# Designing a minibinder for YqeK

The target is bis(5'-nucleosyl)-tetraphosphatase (symmetrical) YqeK from Elusimicrobia bacterium UBA7019.

Target sequence: MNKNTEQKIYNYLSSHLKPERYNHVLAVNDLAVKLAKTYKLDIMKISTAALLHDCAKNMTLEENIKYIKKHKLKIKNIDFVVKYLPQVLHSYIGADIAKKEFNIKDKEIINSIYNHTIGRIGMSDYEKVIFIADALSLDRKYKKAFVSKKIMFSDLDETFKLVLQSKIKYVISKFKVLHPDIIKIWNYYNR

Starting binder: MSIDDFFDEIEAESGPKIAEQLRKIYKQIKKYVKDPKDARRTAKEFYEIFKKDDVEDLEDFYD

All structures and binding outcomes here are computed predictions, untested by experiment.

## The C-terminal loop

Is the Asp60→Pro mutant an improvement over the starting binder, our first reference?

Prediction: Yes, a large improvement. This loop position gives up a salt bridge and backbone hydrogen bond with target Arg140 and rests against target Tyr170 instead. Proline restricts the backbone, so it may steady the loop while offering the aromatic ring a nonpolar surface. The binder's Lys17 and Ile18 also gain contact with target Phe175. This mutant becomes the reference.

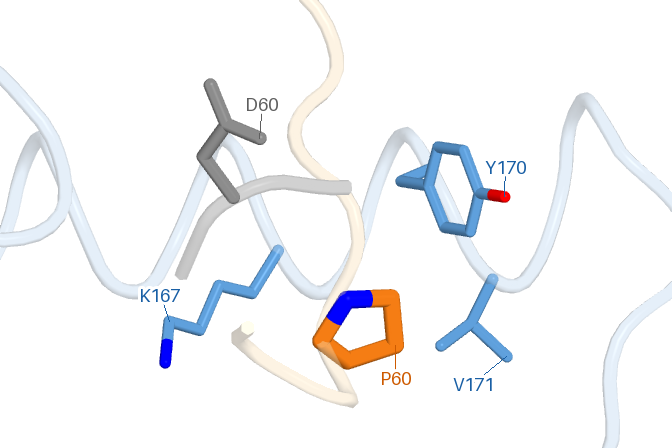
Asp60→Pro, with the old binder overlaid on the new pose: old side chain gray, new orange, and target Lys167, Tyr170 and Val171 blue. Dashes in these pictures mark polar contacts in a single prediction; only those that persist from model to model count as bonds in the text.

## The helices and the loop together

Is Gln28→Ile/Leu58→Gly/Phe61→Ala a tighter or a looser binder than the reference?

Prediction: Much looser, with no reliable placement on the target. In the reference, Gln28 in helix 2 hydrogen-bonds to the backbone of target Leu178, Leu58 touches target Phe146 and Ser166, and Phe61 meets target Tyr170. All three side chains are replaced at once, so their effects cannot be separated here.

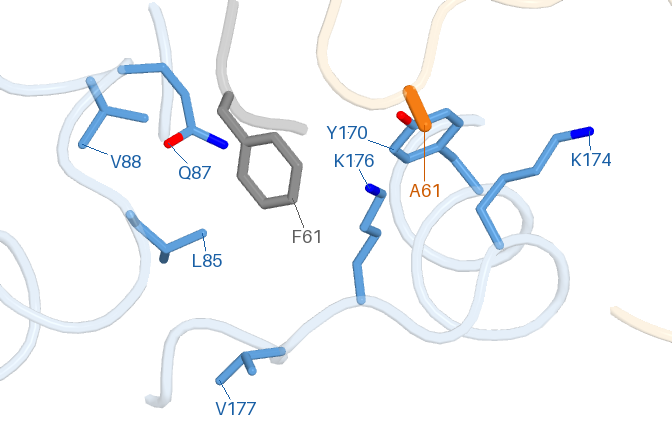
Phe61→Ala overlaid on the earlier pose, near target Leu85, Val88 and Tyr170.

How does Ile29→Leu/Thr42→His/Phe46→Ile look for binding?

Prediction: Poor; binding deteriorates sharply, and no convincing complex forms. Ile29 in helix 2 and Phe46 in helix 3 originally share target Ile183, with Phe46 also reaching target Ile168 and Trp186. Thr42 hydrogen-bonds to target Asn187 and Arg191. The changes may disturb both the hydrophobic fit and its polar border.

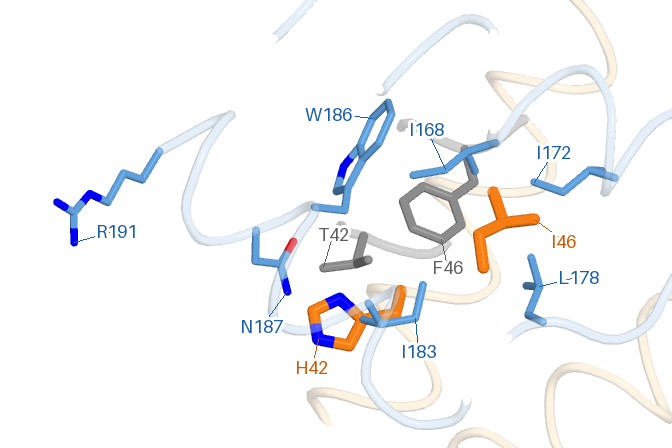
Phe46→Ile/Thr42→His beside target Ile168, Ile183, Trp186 and Asn187.

Where does Gln28→Ile alone stand against the reference?

Prediction: Far behind, with its position on the target uncertain. Isoleucine lacks the amide that bonds to the backbone of target Leu178, suggesting that this bond helps anchor helix 2.

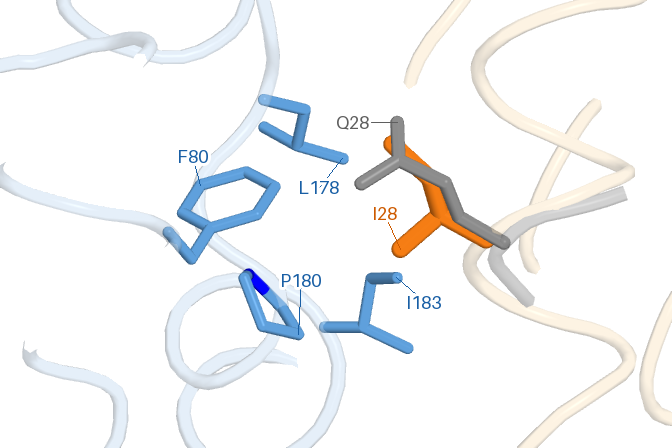
Gln28→Ile overlaid on the earlier pose, near target Leu178, Pro180 and Ile183.

Does Thr42→His alone improve on the reference?

Prediction: No, it is a large step backward, again without a dependable complex. The bulkier histidine ring probably cannot reproduce threonine's hydrogen bonds to target Asn187 and Arg191. This change could account for the earlier triple mutant's decline, leaving Ile29→Leu and Phe46→Ile unjudged.

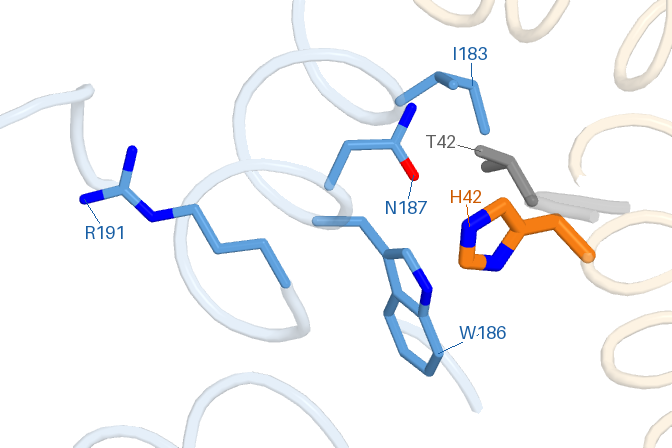
Thr42→His beside target Trp186, Asn187 and Arg191.

Does Ile18→Thr/Phe46→His/Tyr62→Phe bind more tightly or more loosely than the reference?

Prediction: Far more loosely, with no trustworthy arrangement to inspect. In the reference, Ile18 in helix 2 lies against target Ile172 and Phe175, Phe46 covers the patch around target Ile183, and Tyr62 in the loop touches target Thr117. Making two hydrophobic contacts more polar may be costly, though removing the tyrosine hydroxyl could also matter.

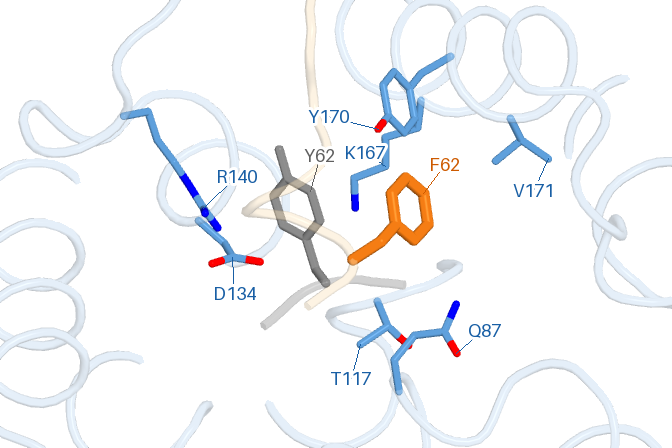
Tyr62→Phe among target Gln87, Thr117 and Tyr170.

## Around the ends of the helices

What does Ile49→Val/Lys52→Arg/Val55→Leu do for binding?

Prediction: Binding improves, and this mutant becomes the reference. Val49 in helix 3 keeps isoleucine's partners, including target Ile168 and Trp186. In the following loop, Arg52 preserves a hydrogen bond to target Gln165, and both it and Leu55 retain backbone bonds to target Lys169. These similar contacts explain little. The gain may lie farther along the loop, where Glu56 now meets target Lys143 and Tyr62 meets target Tyr170 and Lys176.

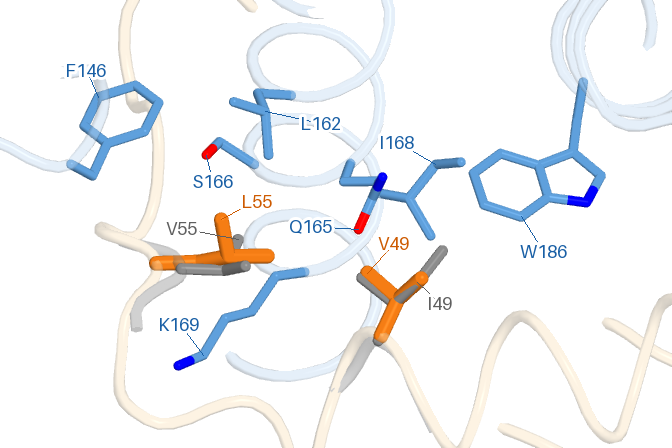
Ile49→Val/Val55→Leu near target Gln165, Lys169 and Trp186.

Where does Phe50→Tyr stand relative to the reference?

Prediction: Level with it, so Phe50 stays. Either ring at this helix 3 position lies against target Ile172 and Ser173, and the added hydroxyl finds no hydrogen-bond partner on the target.

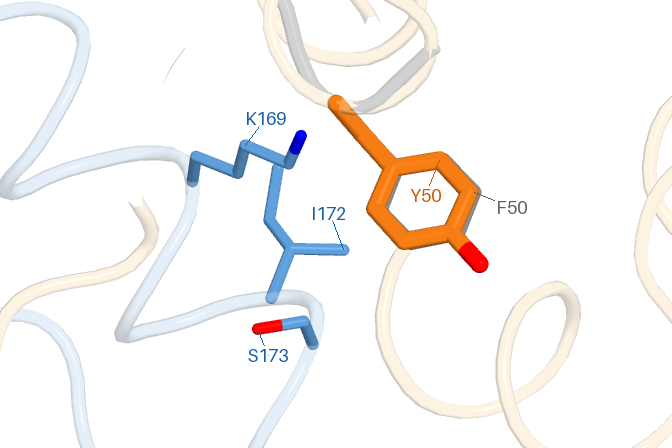
Phe50→Tyr beside target Lys169, Ile172 and Ser173.

Is Gln28→Ile/Tyr32→His/Leu58→Gly an improvement?

Prediction: No, a large step backward. Ile28 loses the hydrogen bond to target Leu178, although His32, also in helix 2, makes one to that backbone. Gly58 sheds leucine's packing against target Ala135, Tyr142 and Lys167, and the binder's Lys17 and Ile18 leave target Phe175. Gln28→Ile, harmful by itself earlier, is the likeliest cause.

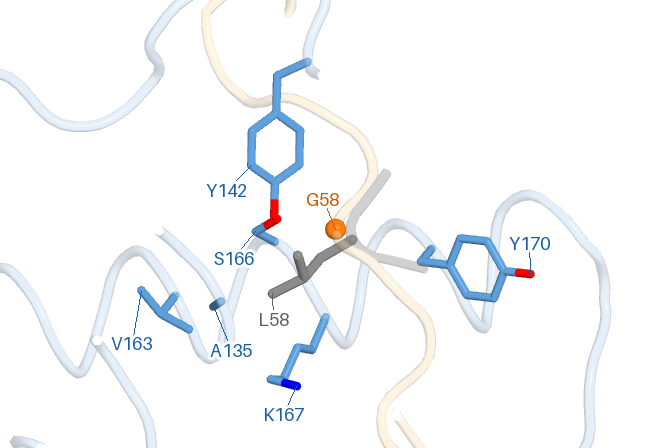
Leu58→Gly near target Ala135, Tyr142, Ser166 and Lys167.

Is Leu58→Gly/Glu59→Val/Phe61→Ala tighter or looser than the reference?

Prediction: Tighter, and it becomes the reference. Gly58 only grazes the target, but position 59 moves from target Tyr170 to Phe146, Ser166 and Lys167, taking over some of leucine's partners. Ala61 keeps target Lys167 and trades Val171 and Ile182 for Tyr170. The loop appears to repack around the nonpolar valine. Gly58 and Ala61 previously appeared only alongside Gln28→Ile, a reminder that a group's outcome cannot judge each member.

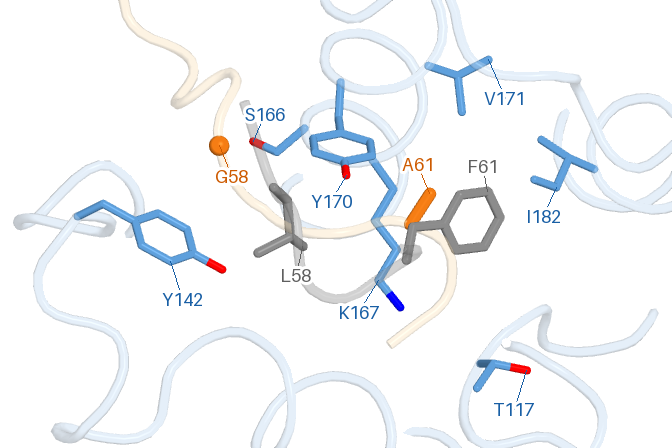
Phe61→Ala/Leu58→Gly near target Tyr142, Lys167 and Tyr170.

How does Val33→Ile look for binding?

Prediction: Unremarkable, with binding about unchanged. Just after helix 2, valine brushes target Ile183 and Asn187. The larger isoleucine sits more fully against target Ile183, apparently to little benefit, so Val33 stays.

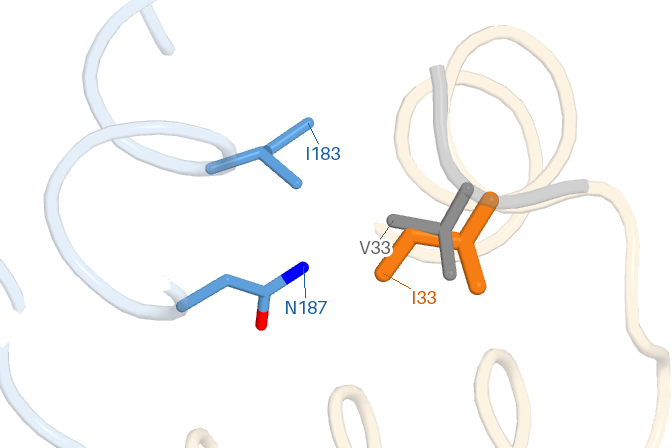
Val33→Ile beside target Ile183 and Asn187.

## Helix 2 near target Phe175

Where does Gln21→Glu/Gly58→Met/Pro60→Lys stand against the reference?

Prediction: Far behind. Gln21 in helix 2 hydrogen-bonds to the backbone of target Val171 and Lys176. Glu21 loses those bonds, plausibly because a carboxylate cannot donate to backbone carbonyls. In the loop, Met58 reaches target Tyr142 and Lys143, while Lys60 exchanges target Arg140 for Tyr170 and removes proline's rigidity. Any of these could contribute.

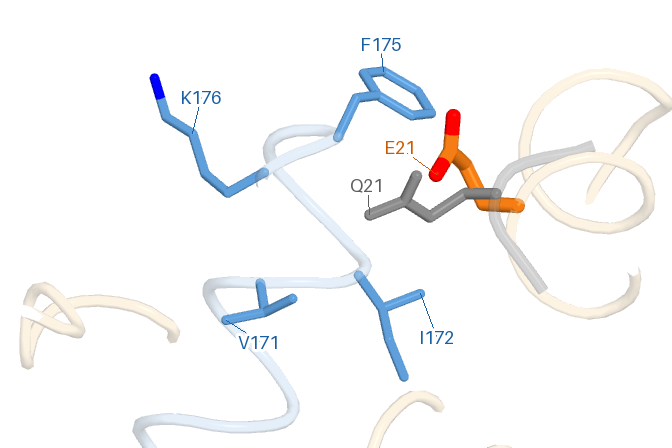
Gln21→Glu near target Val171, Phe175 and Lys176.

Does Gln21→Leu improve on the reference?

Prediction: No, it is a step backward. Leucine touches target Ile172 and Lys176 but cannot make glutamine's hydrogen bonds, and the binder's Lys17 and Ile18 lose contact with target Phe175. Nonpolar packing seems an inadequate substitute for the amide.

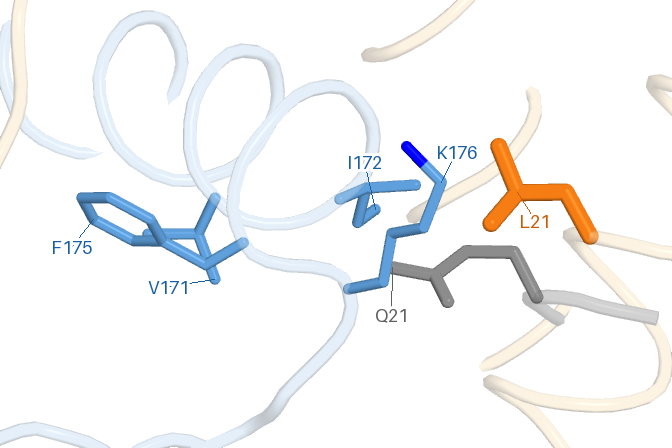
Gln21→Leu near target Val171, Ile172 and Lys176.

## Helix 3 and the tail

Is Asp63→Ser a tighter or a looser binder?

Prediction: Neither; affinity roughly matches the reference. The terminal aspartate forms salt bridges with target Arg21, Lys57 and Arg140. Serine instead hydrogen-bonds to target Arg140 and, through its own backbone, to target His116, which may compensate. Asp63 stays.

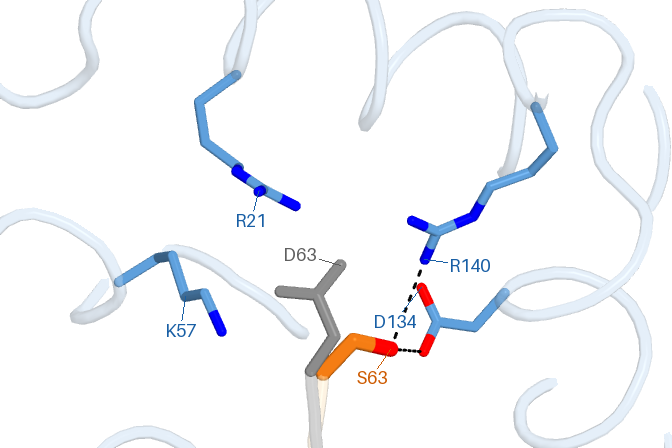
Asp63→Ser among target Arg21, Lys57 and Arg140.

What does Val49→Met do for binding?

Prediction: Binding is essentially unchanged, and Val49 stays. Both side chains reach from helix 3 to target Gln165, Ile168 and Trp186, as isoleucine does, so this site seems to accept several nonpolar shapes.

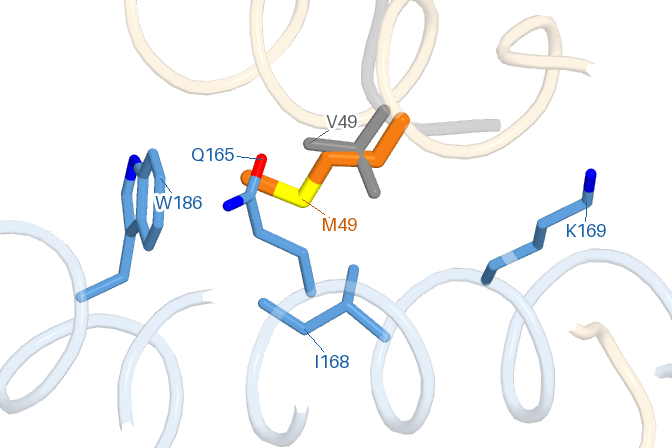
Val49→Met beside target Gln165, Ile168 and Trp186.

Where does Val59→Glu/Pro60→Asp/Ala61→Phe stand relative to the reference?

Prediction: Far behind. These changes restore three starting loop residues. Glu59 loses valine's packing against target Phe146, Ser166 and Lys167, and both acidic residues scarcely reach the target. Phe61 keeps alanine's partners, but Tyr62 loses packing against target His179 and Ile182. A more charged, flexible loop probably fits this surface less well.

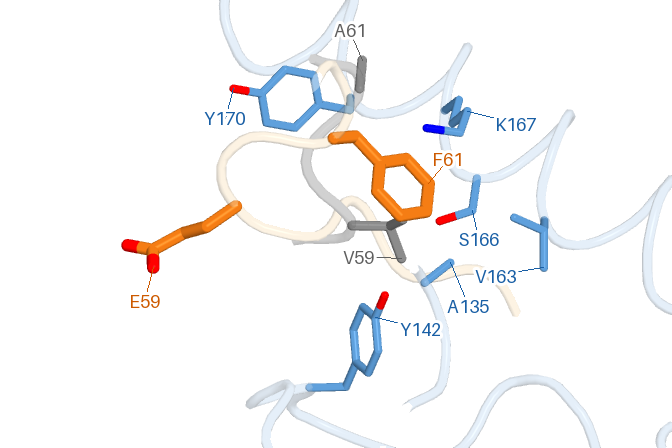
Val59→Glu/Ala61→Phe near target Tyr142, Ser166, Lys167 and Tyr170, with the old binder overlaid on the new pose.

## The whole interface

The best design carries Ile49→Val/Lys52→Arg/Val55→Leu/Leu58→Gly/Glu59→Val/Asp60→Pro/Phe61→Ala and is predicted to bind far better than the starting binder.

Final sequence: MSIDDFFDEIEAESGPKIAEQLRKIYKQIKKYVKDPKDARRTAKEFYEVFKRDDLEDGVPAYD

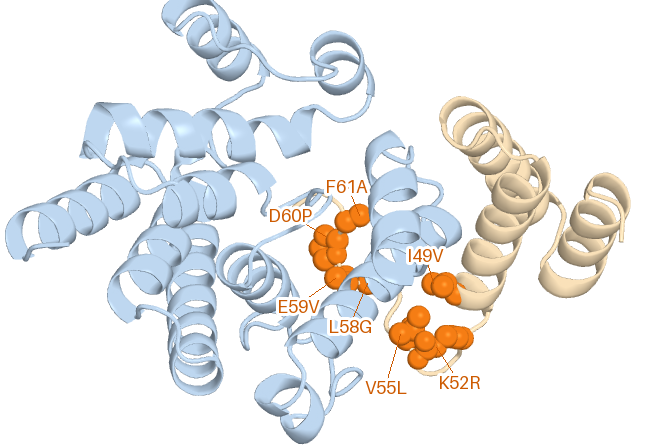
The final complex, with the target pale blue, the binder pale orange and side chains that differ from the start as orange spheres.

On the binder's helices, the predictions favor neutral hydrogen-bonding side chains: Gln21 and Gln28 facing the target's backbone, and Thr42 facing target Asn187 and Arg191. Nonpolar Ile18, Ile29, Phe46, Val49 and Phe50 cover target Ile168, Ile172, Phe175, Ile183 and Trp186, though the first three are never changed singly.

In the loop, they favor Pro60, with Gly58, Val59 and Ala61 as a group, while Tyr62 nestles among target Val88, Ile118 and Ile182. Binder positions 33, 49, 50 and 63 tolerate the alternatives tried. The predictions argue against aliphatic replacements at 21 or 28, histidine at 42, and returning acidic residues to 59 and 60.